Editing a nanobody against a YopX family protein

A glutamate on a short helix stands out at this site on a YopX family protein from an unclassified Psychrobacillus, flanked by tyrosines, leucines and arginines. The binder is a nanobody, numbered sequentially along its chain, as is the target. All structures and binding changes here are computed, not measured: they reflect how a prediction model judges each variant's interface.

Target: MKYKFRAWDTALNLWIAWEEMIRGDLSYYFSNDRYVMSGFTGIKDCRGVDIYEHDLIFHYHSNIDLRLSGIVEFKVDWSGFYFAGNRRLNTNTRYEVLGDQFLNPELIQKEKIT

Starting nanobody: QVQLQESGGGLVQAGGSLRLSCAASGSLSGLLSMGWYRQAPGKLRELVAAITSLGTTGYADSVKGRFTISRDNAKNTVYLQMNSLKAEDTAVYYCNAEILRGSRADDYWGQGTQVTVSS

Modelled complex:
Amino acid sequence: MKYKFRAWDTALNLWIAWEEMIRGDLSYYFSNDRYVMSGFTGIKDCRGVDIYEHDLIFHYHSNIDLRLSGIVEFKVDWSGFYFAGNRRLNTNTRYEVLGDQFLNPELIQKEKIT
Amino acid sequence: QVQLQESGGGLVQAGGSLRLSCAASGSLSGLLSMGWYRQAPGKLRELVAAITSLGTTGYADSVKGRFTISRDNAKNTVYLQMNSLKAEDTAVYYCNAEILRGSRADDYWGQGTQVTVSS
């Protein structure tokens, strides 16, 4: 597993990729409140897309016809990444990334309602 | 030292299109982003669109779906394609380059180009 981040640039309204940050100066990005850091979870979704903090993901439980969705967050007290309240991310589950809370705020409202 | 030269502004009817260009000269070592800002009379300068050194783009909500930023790396030139123009897009448009110098980012600006959208 490779530790990496991406940064939401609140001034430019875009994600700065890890590769871009490491070509520059990491201390600049981490020390500046302009940037919201999002950690890589170590888990990929069903299409091979990396899942990060602040992503909106879902999982469909076909056995009980249940759709679970939520924002990925790191919970310090439980030392891990979670979504939909109390669901721990793991490698045995098929997830799908729908977007993220910064680029897709409308999706956050819709998924929370449903 | 970085110098930015804009072109492509002008008068256009509502619903029309314009393409702005910004050519950068000088050293772009440490480049974080290039982009476009605009300022209408009586308003603050606001972000329109930006593109990072690796090509990721961002847009203001008011222009999403209508404007497209792109870059020609061979020419060190950034473009803003402006479609479906509205009267509210009338402003002076400024090219910006943001360059990391030591521990802080410095901004470089063009002189601005007027875009006027008539109804």

At the start, the binder's CDR2 residues Thr52, Ser53 and Leu54 gather around that glutamate, target Glu20. Binder Leu47 and Ala50 rest on target Leu12, binder Leu32, Leu100 and Ala105 lie against target Tyr28, and binder Glu98 forms a salt bridge with target Arg34. Each step edits the current lead, initially this design.

1. Q: What does Ser29Asp do in CDR1? A: It is predicted to be beneficial, and the variant becomes the current lead. Neither serine nor aspartate keeps steady contact with the target, and binder Thr52 loses its packing against target Glu20, so the contacts leave the gain unexplained.

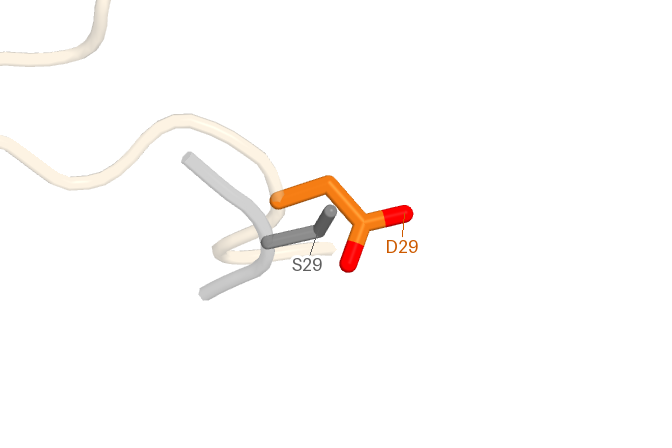
Ser29Asp, with no target residue near enough to draw; close-ups show old side chains in gray, new ones in orange and target residues in blue. Here and below, any dashes link polar atoms that lie close in one sampled model; only those that persist from model to model count as bonds in the text.

2. Q: How do Leu54Phe, Thr56Ser and Gly58Asn in CDR2 fare with Arg104Lys in CDR3? A: Predicted affinity decreases, so the edits are dropped. Asn58 adds hydrogen bonds to the target backbone at Leu12 and Asn13, but Phe54 loses leucine's contact with target Glu19, and binder Ser53 stops hydrogen bonding to Glu20. Positions 56 and 104 offer little contact either way. No one edit can be blamed.

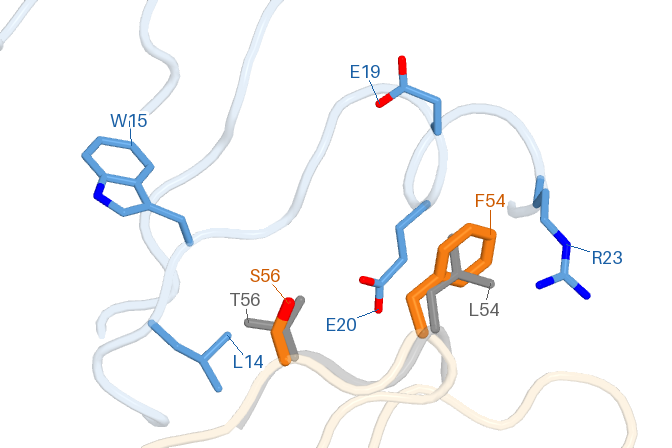
Leu54Phe and Thr56Ser beside target Leu14, Trp15, Glu19, Glu20 and Arg23.

3. Q: What about Leu31Val in CDR1? A: The edit is predicted to be neutral and is not kept. Neither residue engages the target steadily, which may be why a shorter side chain matters little, although binder Thr52 packs against target Glu20 again.

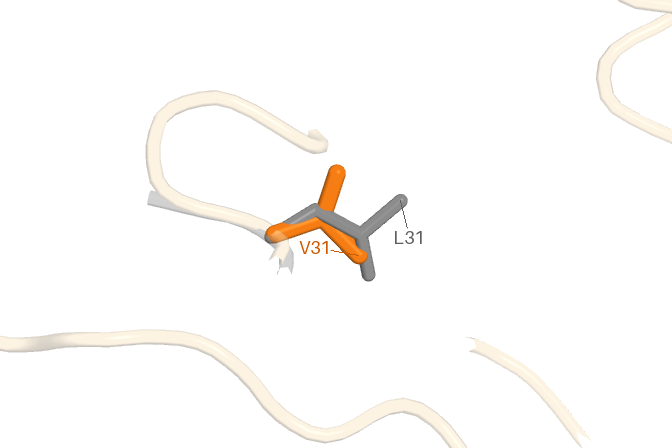
Leu31Val, with no target residue close enough to draw.

4. Q: What follows from Ser33Val, Thr56Phe, Leu100Arg and Ala105Ile? A: Computed binding goes down sharply, and the current lead stands. The variant cannot be placed reliably on the target. Ser33 and Thr56 only grazed it, whereas CDR3 Leu100 and Ala105 lay against target Tyr28. Added charge or bulk might disturb that fit, but the edits were not separated.

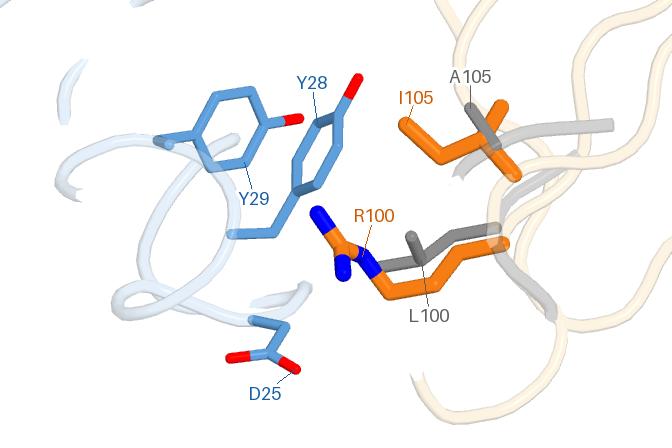
Leu100Arg and Ala105Ile laid onto the earlier pose, near target Asp25, Tyr28 and Tyr29.

5. Q: How do Thr52Leu and Gly58Asp in CDR2 combine with Gly102Tyr and Ser103Pro in CDR3? A: Predicted affinity is about the same, and the set is left behind. The nanobody adopts a different pose. Position 52 trades target Leu14 and Glu20 for target Leu98, and Asp58 forms a salt bridge with target Arg67. Tyr102 hydrogen bonds to target Glu73, and Pro103 pairs backbones with target Ile71. These contacts say little about the original site.

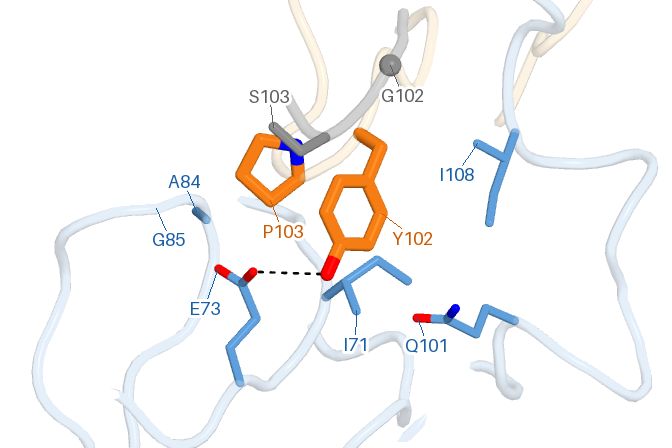
Ser103Pro and Gly102Tyr, with the old binder laid onto the new pose, near target Ile71, Glu73, Ala84 and Gly85.

6. Q: What does Ser53Thr do in CDR2? A: Computed binding holds level, so serine stays. Threonine retains the hydroxyl and makes the same hydrogen bonds to target Glu20 through its backbone and side chain, which fits a neutral swap.

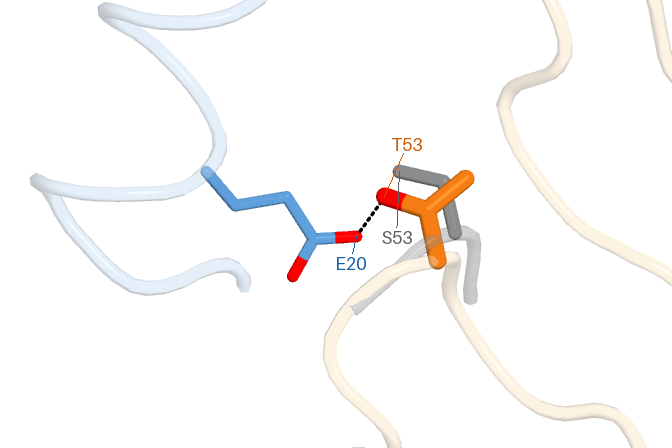
Ser53Thr next to target Glu20.

7. Q: What happens with Leu54Asp in CDR2? A: The variant is a far poorer predicted binder and is discarded. No dependable pose emerges. Leucine lay against target Glu19, Glu20 and Arg23; aspartate probably gives up that nonpolar cover while bringing negative charge close to the glutamates.

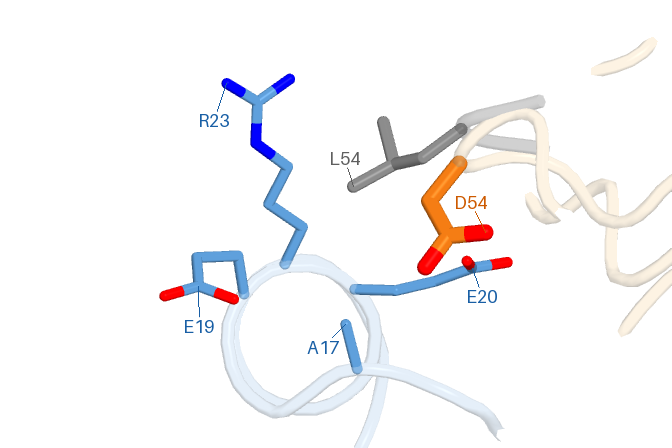
Leu54Asp laid onto the earlier pose, near target Ala17, Glu19, Glu20 and Arg23.

8. Q: And Leu54Phe on its own? A: It is predicted to be neutral, and leucine remains. The ring still covers target Glu20 and Arg23, though the Glu19 contact and binder Ser53's hydrogen bonds to Glu20 disappear. Another large nonpolar residue apparently serves here, and this edit alone does not account for step 2.

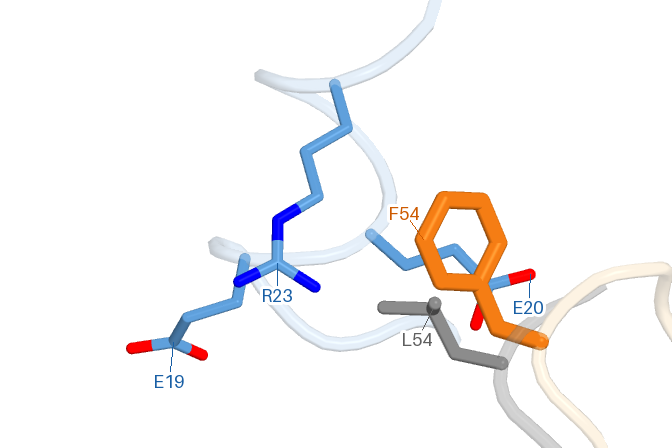
Leu54Phe beside target Glu19, Glu20 and Arg23.

9. Q: What does Leu32Lys do in CDR1? A: It is predicted to boost binding and joins the current lead. Leucine reached only target Tyr28. Lysine lies along Tyr28, Tyr29 and Tyr35, hydrogen bonds to Tyr35 and forms a salt bridge with target Asp9. A long carbon chain with a positive tip seems to suit aromatic rings beside an acid, despite the like charge of target Arg34 nearby. Elsewhere, binder Tyr59 gains a backbone hydrogen bond to target Asn13, binder Glu98 nears Asp9, and Ser53 loses its bonds to Glu20.

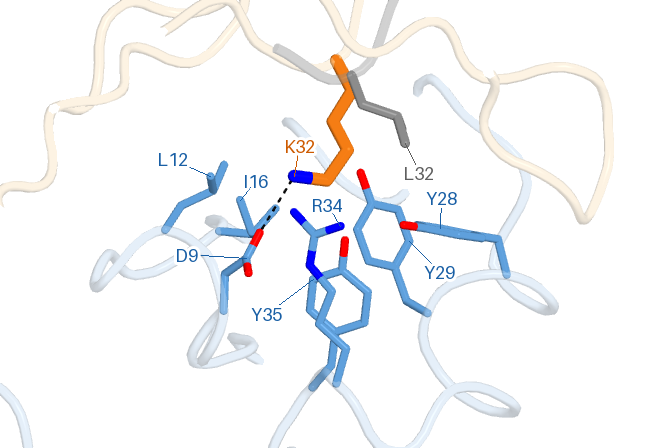
Leu32Lys among target Asp9, Leu12, Ile16, Tyr28, Tyr29, Arg34 and Tyr35.

10. Q: How do Leu28Thr, Lys32Leu, Thr56Ser and Gly58Asn fare together? A: They are predicted to diminish binding and are not adopted. Leu32 keeps only target Tyr28, giving up Asp9, Tyr29 and Tyr35. Asn58 bonds to the target backbone and Ser53 regains its bonds to Glu20, while binder positions 28 and 56 contribute little contact. Given step 9, losing lysine is the likeliest cause.

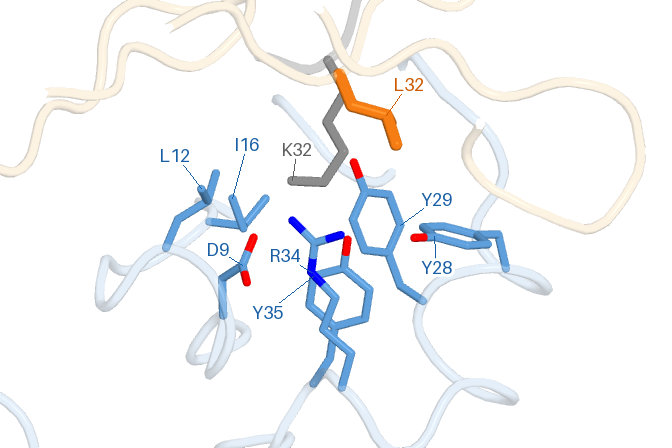
Lys32Leu with target Asp9, Leu12, Ile16, Tyr28, Tyr29, Arg34 and Tyr35.

11. Q: What comes of Thr52Phe, Ser53Ala, Thr56Asn and Tyr59Leu, all in CDR2? A: Predicted affinity decreases greatly, leaving the current lead in place. The model finds no convincing pose. Thr52 had packed against target Leu14 and hydrogen bonded to Glu20, a bond phenylalanine's side chain cannot make. Tyr59 had bonded to target Asn13, and the other two had made only glancing contact. Any of the edits may contribute.

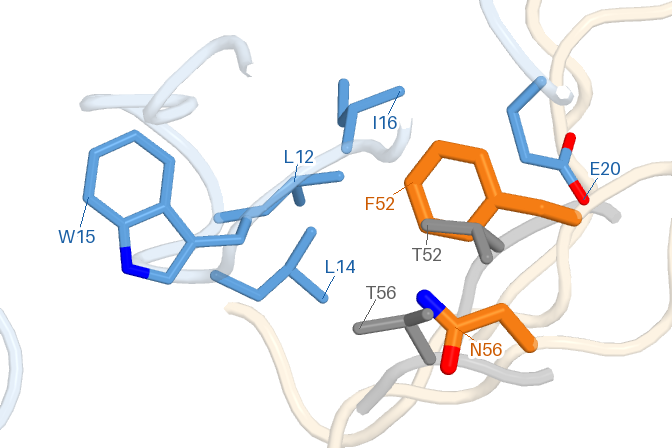
Thr52Phe and Thr56Asn near target Leu12, Leu14, Trp15, Ile16 and Glu20.

12. Q: What about Lys32Asn, Ser53Gly, Leu54Gly and Gly102Ile? A: The set is predicted to be strongly deleterious and is dropped. Its placement on the target is uncertain. Asparagine lacks the reach and charge that Lys32 offered target Asp9, and glycine removes Leu54's cover over target Glu20 and Arg23. Ser53 and Gly102 had only brushed the surface. The loss probably has more than one source.

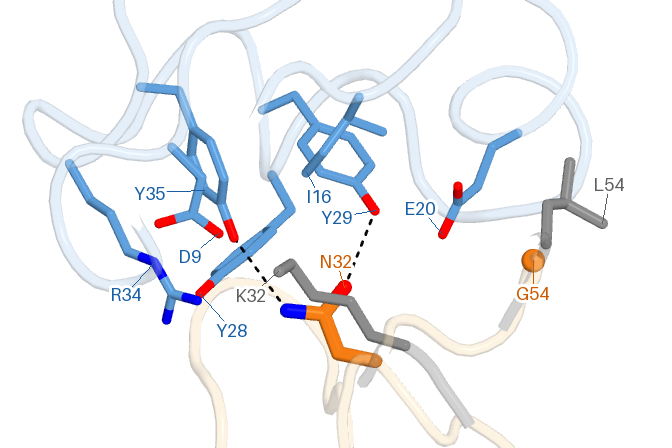
Lys32Asn and Leu54Gly near target Asp9, Ile16, Glu20, Tyr28, Tyr29, Arg34 and Tyr35.

13. Q: What does Gly58Asn do alone? A: Predicted affinity hardly moves, so glycine stays. Where glycine skimmed the target, asparagine hydrogen bonds to the backbone of Leu12 and Asn13 and packs against Asn13 and Leu14. Binder Ser53 recovers a bond to Glu20, but Tyr59 loses its bond to Asn13, so gains and losses may cancel.

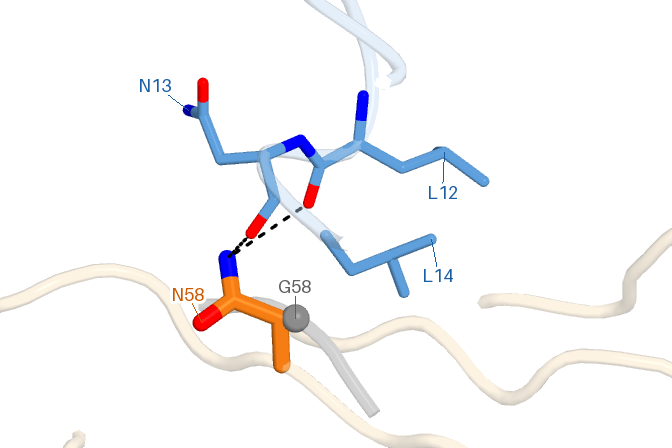
Gly58Asn beside target Leu12, Asn13 and Leu14.

14. Q: How do Leu31Val, Met34Gln, Ser53Thr and Leu100Tyr act together? A: The variant is a better predicted binder and becomes the current lead. Leu100 lay against target Tyr28 and Tyr29; Tyr100 spans Arg23, Gly24 and Tyr29, hydrogen bonding to Tyr29 and the Glu20 backbone. Val31 gains a backbone bond to target Arg23, Thr53 bonds to Glu20, and position 34 stays out of steady contact. The edits at 31 and 53 were each neutral on an earlier lead, so tyrosine's ring and hydroxyl are a plausible source of the gain, though never tested alone.

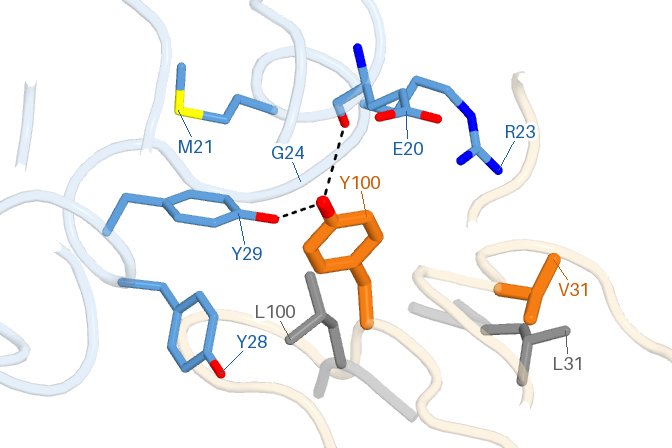
Leu100Tyr and Leu31Val near target Glu20, Met21, Arg23, Gly24, Tyr28 and Tyr29.

15. Q: What does Lys32Leu do by itself here? A: Computed binding goes down steeply, and lysine is retained. No reliable pose remains. Leucine can make neither the salt bridge to target Asp9 nor the hydrogen bond to Tyr35, supporting the inference that lysine anchors this interface.

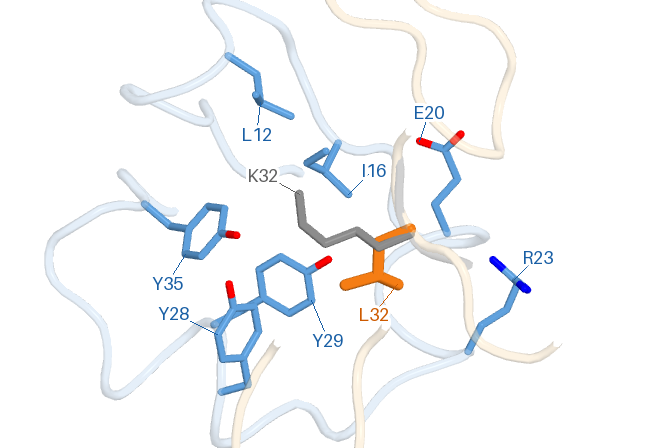
Lys32Leu laid onto the earlier pose, near target Leu12, Ile16, Glu20, Arg23, Tyr28, Tyr29 and Tyr35.

16. Q: What does Leu54Gly do alone? A: It is predicted to diminish binding severely and is not kept. The model cannot settle on a pose. Leu54 packed against target Glu20 and bonded to it through its backbone. Glycine removes the packing surface and may loosen the loop, consistent with a need for nonpolar bulk here.

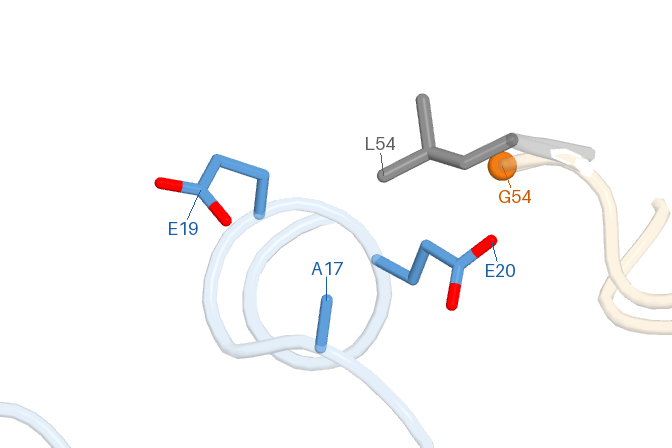
Leu54Gly laid onto the earlier pose, near target Ala17, Glu19 and Glu20.

The best design overall comes from step 14 and carries Ser29Asp, Leu31Val, Leu32Lys, Met34Gln, Ser53Thr and Leu100Tyr. It is a far better predicted binder than the start, with a confidently modelled interface.

Final nanobody: QVQLQESGGGLVQAGGSLRLSCAASGSLDGVKSQGWYRQAPGKLRELVAAITTLGTTGYADSVKGRFTISRDNAKNTVYLQMNSLKAEDTAVYYCNAEIYRGSRADDYWGQGTQVTVSS

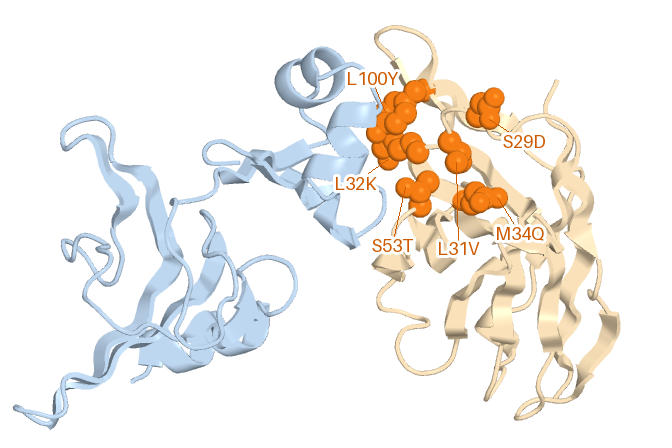
The whole final complex, with the target pale blue, the binder pale orange and side chains that differ from the start as orange spheres.

What does this target want? The predictions most clearly favor lysine at binder position 32, reaching past target tyrosines to Asp9, and a large nonpolar side chain, leucine or phenylalanine, at 54 over target Glu20. The favored design also offers Glu20 small hydroxyl side chains at 52 and 53 and places tyrosine at 100 against target Arg23, Gly24 and Tyr29, though that tyrosine's own contribution is unresolved. Binder Leu47 and Ala50 on target Leu12, and binder Glu98 opposite target Arg34, persist but were never varied. Aspartate at 29 is favored for reasons the contacts do not reveal.

The predictions argue against replacing Lys32 with leucine, putting aspartate or glycine at 54, and, less certainly, combining bulkier or charged substitutions where CDR2 and CDR3 already lie close to the target. Extra hydrogen bonds, as Asn58 shows, need not raise predicted affinity.